Interviewer: The target is the PrpR N-terminal domain-containing protein of Clostridioides difficile, possibly just one domain of it: MKEILVIAPTKGTYEKSIHIVKKNKYTNIDVVFGNLKEGIPLAEKSINHGTRIIISRGGTYNMLKATYNIPIVEIKVDAYDIIKSYKEVKKFQRTIWNNWI

The starting binder is an antibody Fv: VH: DVQLQESGPSLVKPSQTLSLTCSVTGDSFRIGGWSWIRKFPGNRLEYMGYVFLSGETNYNPSLKSRISITRDTSKNQYYLDLNSVTTEDTATYYCANTPLEYWGQGTLVTVSA VL: DIVLTQSPATLSVTPGNSVSLSCRASQSVDDYLHWYQQKSHESPRLLIKYADDLESGIPSRFRGRGRGTRFRLSINSVETEDFGMYFCQQSLSEISTFGGGTKLEIK

The predicted pose of the binder on its target:
């Protein structure tokens, strides 16, 4: 249902990602906990249910980027990078939309 | 609009296992982790541990040999087991989501012979 | 473990006056510090997240400040419903810790 999914690999990143998404009132982002083992199943399930873009971090990001063709965006430092990543997501959304035409 | 409710015995004898259930109702779709917290007489709060939907757990080191937190996602229930209790485990026990935004009402558990 | 020390232990105030509560961490928790209110016979209520972010539905007379090891909760013009316990909590550690609390009571 939500177009964008954050897969957070640690409790701290998970909790702060929820905080950032709520504080910035991003209504099109879901946040789930998923370490390396759970990242692939979570991504697969979410893509089948309408997710178009995934934001993740570290080894989970690398694994997802190597596995899927949809945009995978990295949180490099901490959950505040979601704000920067959302701007990058907007670029990907425009590219996807333009390719439909 | 998530509600959490603790349930279980209010009295447990020393050396037995304290077992509590957290039942979650309402729109819990976006909640991915649950915590257990207790409040001792004298208003001291202790974070006991957490479980995520993935099954990943972590426990307070002070309780590590005695605590187990488990889940049944089909029932939307989360469980606390605390083994070998003593009177020092007398407390009000709370469940909450992992960022501690939504709390249950709490249940007082007394450990007494 | 990260120890949180709250002061004072008890704070007596006449309604209408303002107060400030202190929470000190034994080591830096960055902005991973949260404030809760707990009234008698109620569950804790989240007031402030990440040092200074007011939770939705909490009156604007509550204000948080701090970063690192020193944090304060201010209540401007205390109202009668504000009396009770106040706790700080750090979430930098995988296992959180709480402060010992400050009791806010009527003078």
């Amino acid at each position: 249902m939500k177009e964008i999914l954050v897969i957070a690999p640690t409790k701290g990143t998970y909790e702060k990602s929820i905080h950032i998404v709520k504080k910035n009132k991003y209504t099109n982002i879901d946040v789930v906990f998923g370490n390396l083992k759970e990242g692939i199943p979570l991504a697969e399930k979410s893509i089948n249910h309408g997710t178009r873009i995934i934001i993740s971090r570290g080894g989970t990001y690398n694994m997802l980027k190597a596995t899927y063709n949809i945009p995978i965006v990295e949180i490099k430092v901490d959950a505040y990078d979601i704000i920067k990543s959302y701007k990058e997501v907007k670029k990907f959304q425009r590219t996807i939309w333009n390719n439909w035409i | 609009d998530v509600q959490l409710q603790e349930s279980g015995p209010s009295l447990v004898k020393p050396s037995q296992t304290l077992s509590l259930t957290c039942s979650v109702t309402g729109d819990s779709f976006r909640i991915g982790g649950w915590s257990w917290i207790r409040k001792f007489p004298g208003n001291r709060l202790e974070y006991m541990g957490y479980v995520f939907l993935s099954g990943e757990t972590n426990y307070n080191p002070s309780l590590k040999s005695r605590i187990s937190i488990t889940r049944d996602t089909s029932k939307n229930q989360y469980y606390l087991d605390l083994n070998s209790v003593t009177t020092e485990d007398t407390a009000t026990y709370y469940c909450a989501n992992t960022p501690l935004e939504y709390w249950g009402q709490g249940t007082l558990v007394t450990v007494s012979a | 473990d990260i120890v949180l020390t709250q002061s004072p232990a008890t704070l007596s105030v006449t309604p209408g006056n303002s107060v400030s509560l202190s929470c000190r961490a034994s080591q830096s928790v960055d902005d991973y510090l949260h404030w809760y209110q707990q009234k008698s016979h109620e569950s804790p209520r989240l007031l402030i997240k990440y040092a200074d972010d007011l939770e939705s539905g909490i009156p604007s007379r509550f204000r948080g400040r701090g970063r690192g090891t020193r944090f304060r909760l201010s209540i401007n013009s205390v109202e009668t419903e504000d009396f009770g316990m106040y706790f700080c909590q750090q979430s930098l550690s995988e296992i959180s810790t709480f402060g010992g609390g400050t009791k806010l009571e009527i003078k």

Where do they meet?

Designer: At a helical surface that includes Lys11, Tyr14, Glu15, Lys16, His19, Lys22, Lys23 and Glu38, and a strand running from Val31 to Phe33. All structures and binding outcomes here are computed predictions, not measurements. Antibody residues are marked HC or LC, for heavy or light chain, and numbered sequentially along each; unmarked residues are the target's.

Interviewer: Each round is compared with the parent sequence, the best design so far. We begin with valine in place of HC Thr98, which rests against Lys11 and Glu15 from CDR-H3. What happens?

Designer: The variant is expected to be a stronger binder and becomes the parent sequence. Valine keeps both contacts and adds Tyr14, while LC Asp53 gains a salt bridge to Lys23. Exchanging a hydroxyl for a methyl probably suits the tyrosine ring and the lysine's hydrocarbon stem.

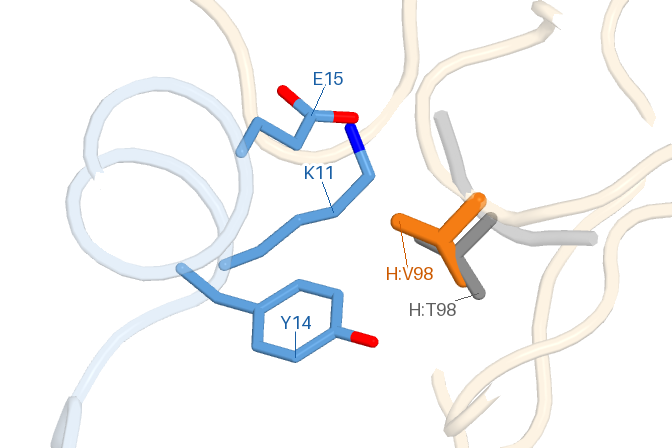
Valine in place of HC Thr98 beside Lys11, Tyr14 and Glu15, with the old side chain gray, the new one orange and target residues blue. The close-ups each come from a single predicted structure, whose polar contacts are dashed; some don't hold up in repeat predictions, and the text doesn't count them.

Interviewer: Next come serine in place of HC Val98, arginine in place of HC Glu101 and threonine in place of LC Asp53. The valine has those three contacts, the glutamate pairs with Lys22, and the aspartate with His19 and Lys23.

Designer: This is expected to be a much weaker binder, and no reliable binding arrangement emerges. Losing nonpolar bulk and two acidic partners for lysines could all contribute, but their effects cannot be separated.

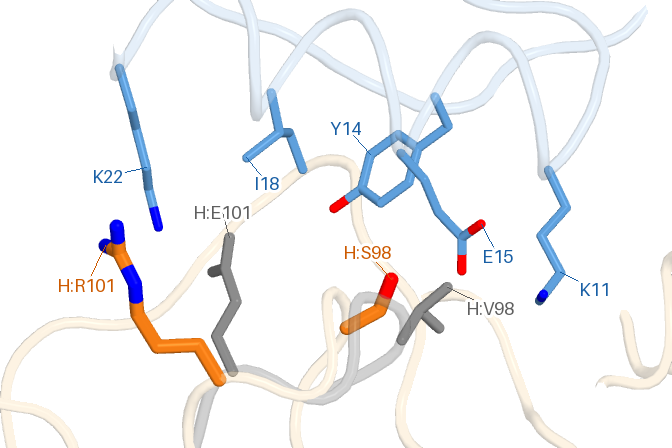
Serine in place of HC Val98 and arginine in place of HC Glu101, overlaid on the parent's pose near Lys11, Tyr14, Glu15, Ile18 and Lys22.

Interviewer: What about aspartate in place of LC Glu94, which has a backbone hydrogen bond with Lys11?

Designer: Predicted binding is about the same, so the parent stays. The bond survives, plausibly because it depends little on side-chain length, though LC Asp31 loses a hydrogen bond to Tyr80.

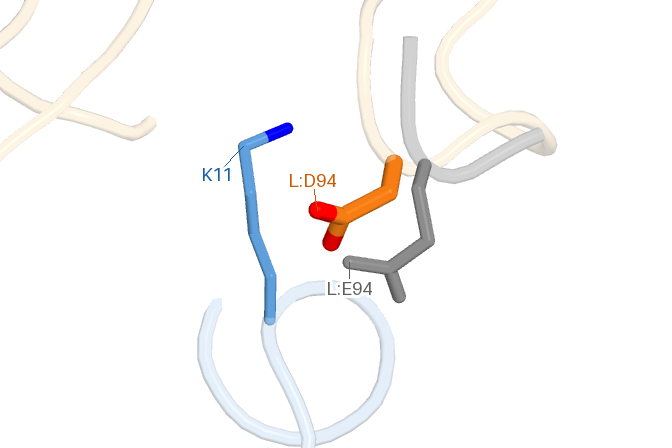
Aspartate in place of LC Glu94 beside Lys11.

Interviewer: HC Glu56 lies against Phe33 from CDR-H2. How does threonine fare in its place?

Designer: We expect a stronger binder, and this substitution is carried forward. Threonine still touches Phe33 and adds a hydrogen bond to Glu38. A neutral hydroxyl is likely a better neighbour for that acid than another negative charge.

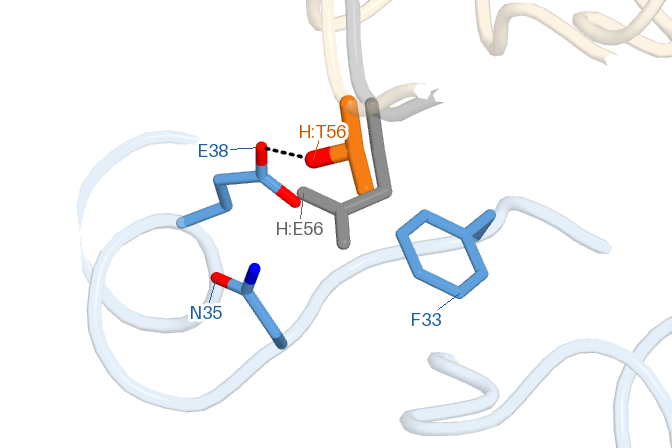
Threonine in place of HC Glu56 with Phe33, Asn35 and Glu38.

Interviewer: And glutamine in place of HC Gly32, which only grazes Tyr14?

Designer: No real change in binding is expected, and the parent is kept. Glutamine meets Tyr14 and Val32 and hydrogen-bonds to the backbone of Val31 and Phe33. Elsewhere, LC Asp53 loses its salt bridge and LC Asp30 nears the similarly charged Asp78, perhaps offsetting the gains.

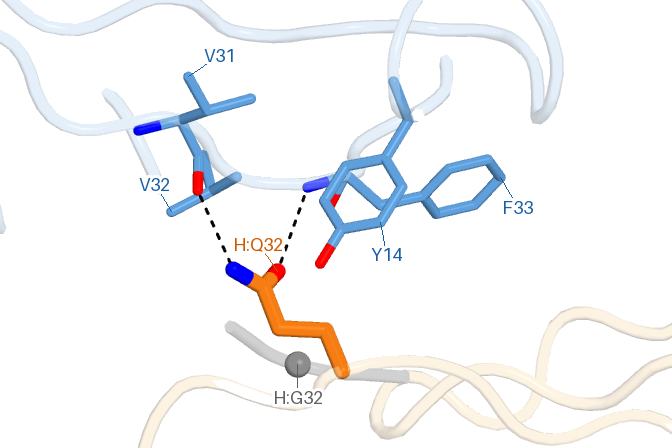
Glutamine in place of HC Gly32 with Tyr14, Val31, Val32 and Phe33.

Interviewer: Now take arginine in place of HC Ser54, glutamate in place of LC Asp53 and glutamine in place of LC Ser93. The originals respectively hydrogen-bond to Glu38, engage His19 and Lys23, and brush Lys11.

Designer: Together they are expected to make a weaker binder. Arginine leaves Glu38 for Leu42, glutamate keeps the salt bridge but loses the hydrogen bond to His19, and glutamine remains peripheral. The two missing hydrogen bonds may explain it, without singling out one substitution.

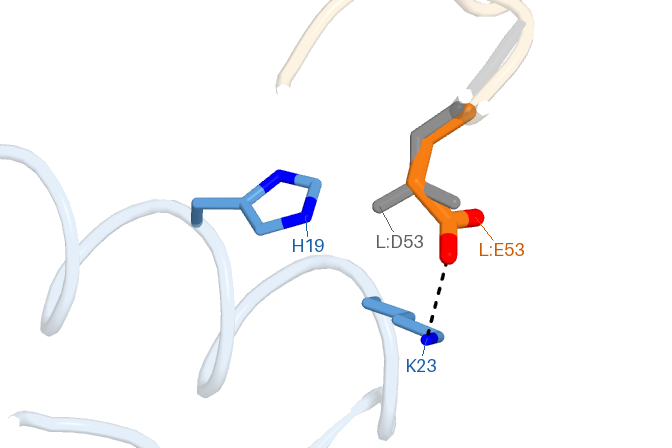
Glutamate in place of LC Asp53 beside His19 and Lys23.

Interviewer: HC Arg30 sits near another positive charge, Lys2. What does aspartate do in its place?

Designer: It is expected to bind about as well, and is not adopted. The new acid lies near the target's own Asp30, so one repulsion seems to replace another.

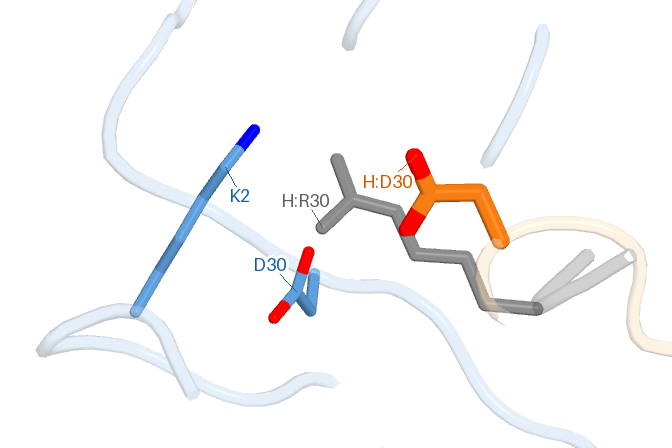
Aspartate in place of HC Arg30 near the target's Lys2 and Asp30.

Interviewer: Consider threonine in place of HC Ile31, methionine in place of HC Thr56 and valine in place of LC Ser91. The isoleucine has no stable contact, Thr56 touches Phe33 and bonds to Glu38, and the serine skims Glu15.

Designer: A weaker binder is expected. The new threonine reaches Val32, the valine makes only glancing contacts, and methionine lies against Phe33 and Glu38. Both HC positions 54 and 56 lose their hydrogen bonds to Glu38, and HC Phe52 loses Lys11. Those losses may matter, though no single substitution can be blamed.

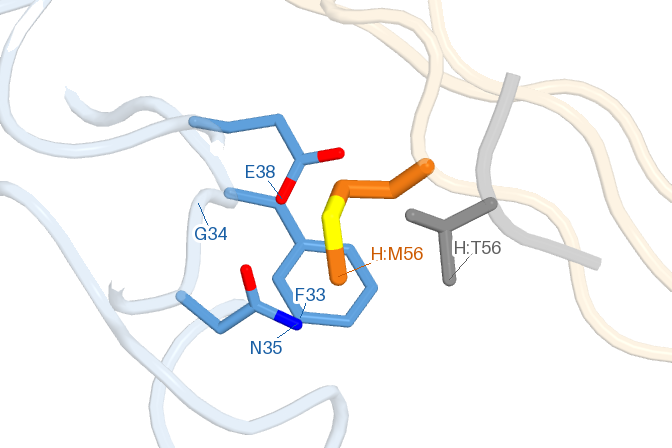
Methionine in place of HC Thr56 with Phe33, Gly34, Asn35 and Glu38.

Interviewer: LC Asp31 forms a salt bridge with Lys16 and a hydrogen bond with Tyr80. Suppose isoleucine takes its place?

Designer: That alone is expected to give a much weaker binder, with no dependable placement on the target. Isoleucine can make neither interaction, which suggests this polar pairing helps anchor the light chain.

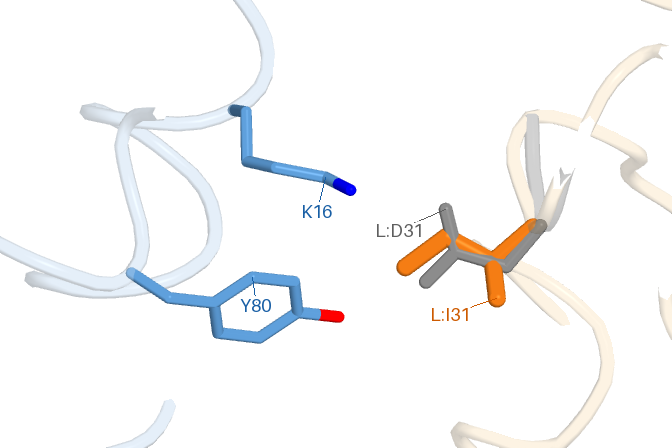
Isoleucine in place of LC Asp31, overlaid on the parent's pose beside Lys16 and Tyr80.

Interviewer: Then we have lysine in place of HC Arg30, leucine in place of HC Ile31 and threonine in place of HC Phe52. The arginine is near Lys2, the isoleucine holds nothing steadily, and the phenylalanine spans Lys11, Tyr14 and Phe33.

Designer: The expectation is a far weaker binder. Lysine and leucine gain backbone hydrogen bonds with Tyr14, but threonine retains only Phe33, which HC Thr56 no longer touches. Removing the ring is a plausible cause, although it is not isolated here.

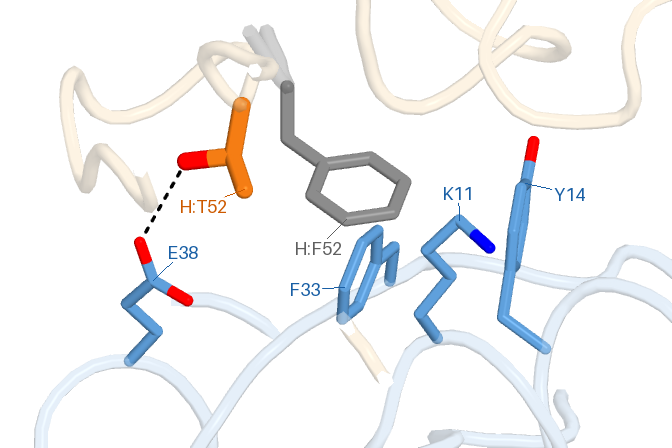
Threonine in place of HC Phe52 with Lys11, Tyr14, Phe33 and Glu38.

Interviewer: What about tyrosine in place of HC Phe52, against the same three residues?

Designer: It too is expected to be a far weaker binder, and its position on the target is uncertain. Only a hydroxyl is added, so the spot may lack room or a partner for a polar group.

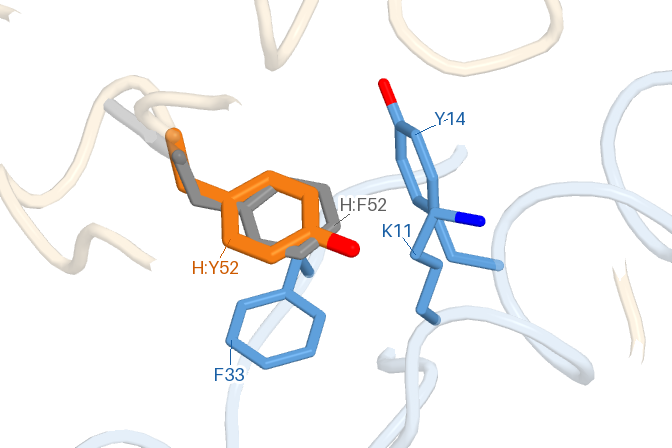
Tyrosine in place of HC Phe52 with Lys11, Tyr14 and Phe33.

Interviewer: And proline in place of HC Ile31, which has no lasting contact?

Designer: This variant is expected to be a weaker binder. Proline makes no lasting contact either, and LC Asp30 approaches Asp78. The contacts explain little; a change in CDR-H1 shape is possible.

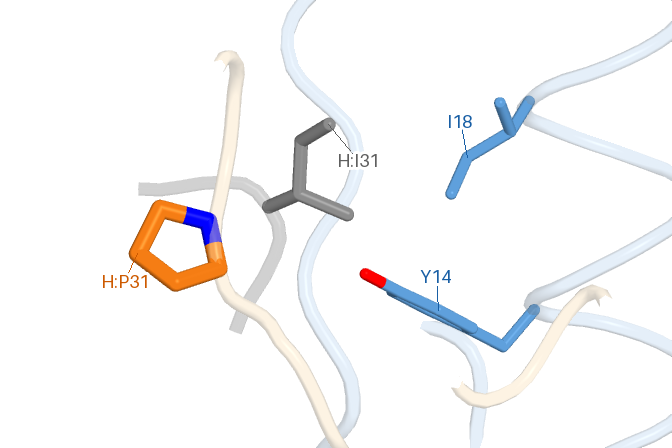
Proline in place of HC Ile31 near Tyr14 and Ile18.

Interviewer: Back at the glycine grazing Tyr14, how does tyrosine do in place of HC Gly32?

Designer: We expect a weaker binder, even though tyrosine touches Tyr14, Val31 and Val32 and has a backbone hydrogen bond with Tyr14. The contacts don't account for that. Perhaps a rigid ring fits less easily than flexible glutamine.

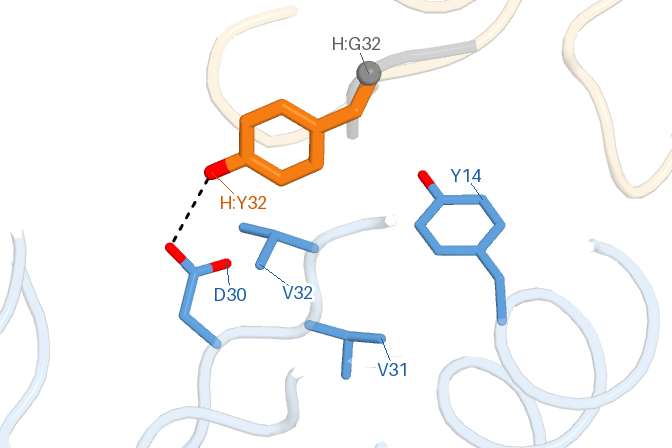
Tyrosine in place of HC Gly32 with the target's Tyr14, Asp30, Val31 and Val32.

Interviewer: Another round has tyrosine in place of HC Gly33, methionine in place of HC Tyr50 and leucine in place of LC Tyr50. The glycine brushes Tyr14, HC Tyr50 leans on Lys11, and LC Tyr50 covers Lys16 and His19, hydrogen-bonding to the Lys16 backbone.

Designer: The combination is expected to be a much weaker binder. The antibody shifts: the new tyrosine meets Tyr14 and Phe33, methionine moves to Phe33, and leucine keeps its neighbours without the hydrogen bond. HC Phe52 loses Lys11 and Tyr14, so the three changes may jointly disturb the central packing.

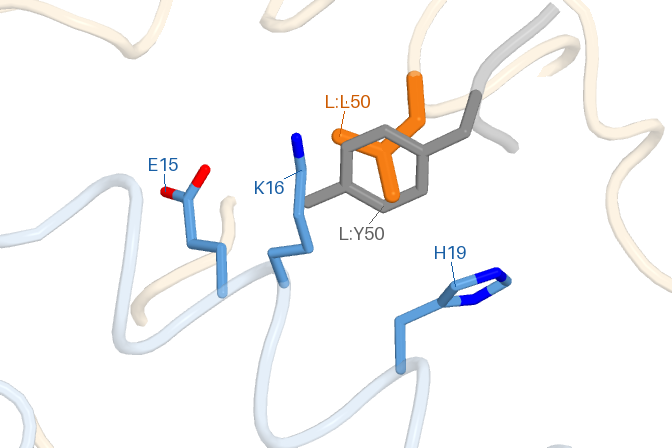
Leucine in place of LC Tyr50 with Glu15, Lys16 and His19.

Interviewer: LC Ser96 is just within reach of Lys11. What follows from aspartate in its place?

Designer: Expected binding is essentially unchanged, so the parent stands. Aspartate forms a salt bridge with Lys11 but also sits near Glu15, and attraction and repulsion may cancel.

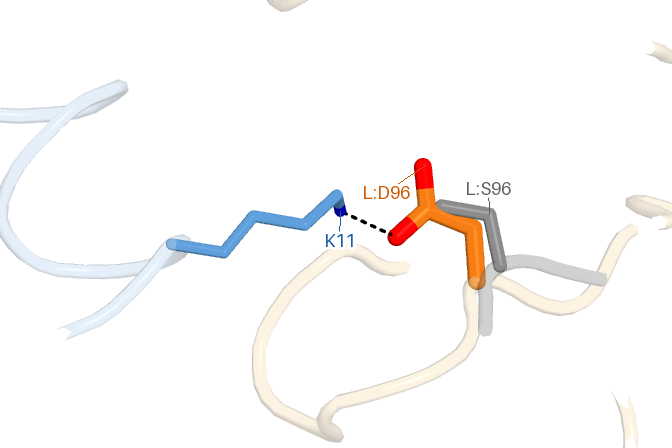
Aspartate in place of LC Ser96 beside Lys11.

Interviewer: What about phenylalanine in place of LC Tyr50, with its contacts to Lys16 and His19 and its hydrogen bond?

Designer: It is expected to be a comparable binder and is not kept. The ring retains both neighbours and adds Glu15, while the hydrogen bond goes. LC Ser91 gains a bond to Glu15, but the light chain's links to Tyr80 and Lys23 are lost. The hydroxyl appears dispensable.

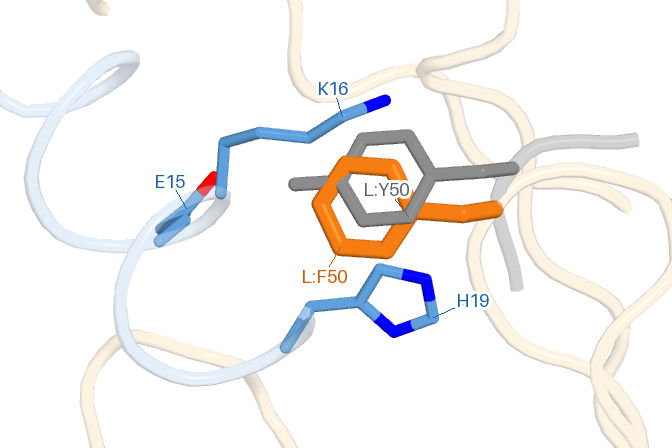
Phenylalanine in place of LC Tyr50 with Glu15, Lys16 and His19.

Interviewer: Now combine glutamine in place of HC Gly32, aspartate in place of LC Glu94 and aspartate in place of LC Ser96. The glycine grazes Tyr14, the glutamate has its backbone bond with Lys11, and the serine brushes that lysine.

Designer: This is expected to be a stronger binder and becomes the parent sequence. Glutamine again bonds to the Val31 and Phe33 backbone, LC Asp94 keeps its bond, and LC Asp96 pairs with Lys11. LC Asp31 also settles against Tyr80. Each substitution made little difference alone, so small benefits may add up; the credit belongs to the set.

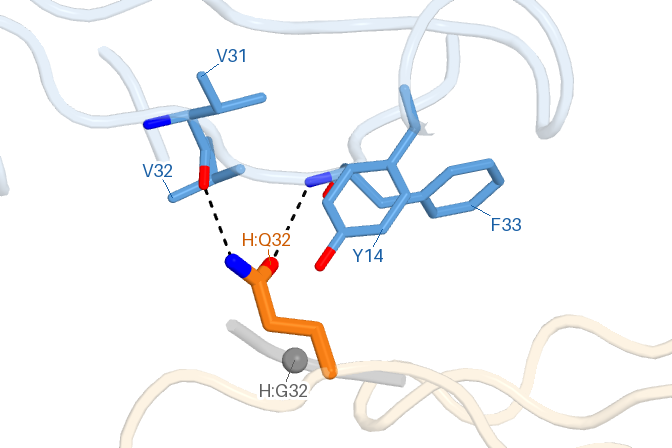
Glutamine in place of HC Gly32 in the combined variant, with Tyr14, Val31, Val32 and Phe33.

Interviewer: Which design is best overall?

Designer: That one, carrying HC Gln32, HC Thr56, HC Val98, LC Asp94 and LC Asp96. It is expected to be a much stronger binder than the start, with moderate confidence in the modelled interface. Its sequence is: VH: DVQLQESGPSLVKPSQTLSLTCSVTGDSFRIQGWSWIRKFPGNRLEYMGYVFLSGTTNYNPSLKSRISITRDTSKNQYYLDLNSVTTEDTATYYCANVPLEYWGQGTLVTVSA VL: DIVLTQSPATLSVTPGNSVSLSCRASQSVDDYLHWYQQKSHESPRLLIKYADDLESGIPSRFRGRGRGTRFRLSINSVETEDFGMYFCQQSLSDIDTFGGGTKLEIK

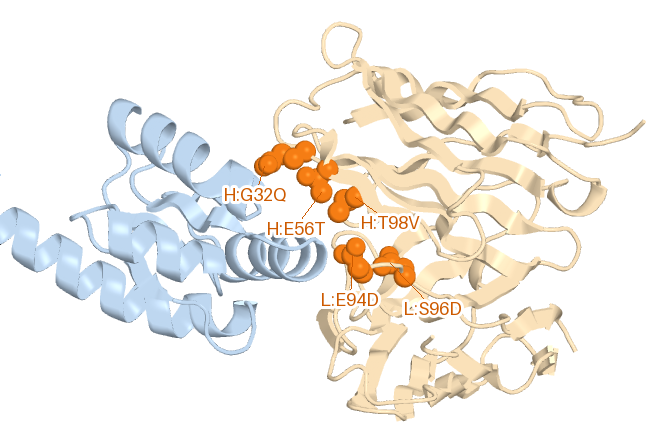
The final complex, with the target pale blue, the binder pale orange and side chains that differ from the start as orange spheres.

Interviewer: What does this target want from a binder?

Designer: The predictions favor nonpolar packing around Lys11, Tyr14 and Phe33, supplied by HC Phe52 and HC Val98. They favor an acid at LC position 31 for Lys16 and Tyr80, and a small hydrogen-bond donor, HC Thr56, beside Glu38. Either tyrosine or phenylalanine serves at LC position 50.

HC Ser54, HC Glu101 and LC Asp53 look worth keeping for Glu38, Lys22 and Lys23, though they were changed only in groups. Glutamine along the target's strand and the two CDR-L3 aspartates near Lys11 are favored together.

The predictions argue against tyrosine at HC position 52 or 32, proline at HC position 31, and exchanging LC Asp31 for a hydrophobic residue. Where opposite charges lie close together on the target, as Lys11 and Glu15 do, a new charge alone may bring no predicted gain.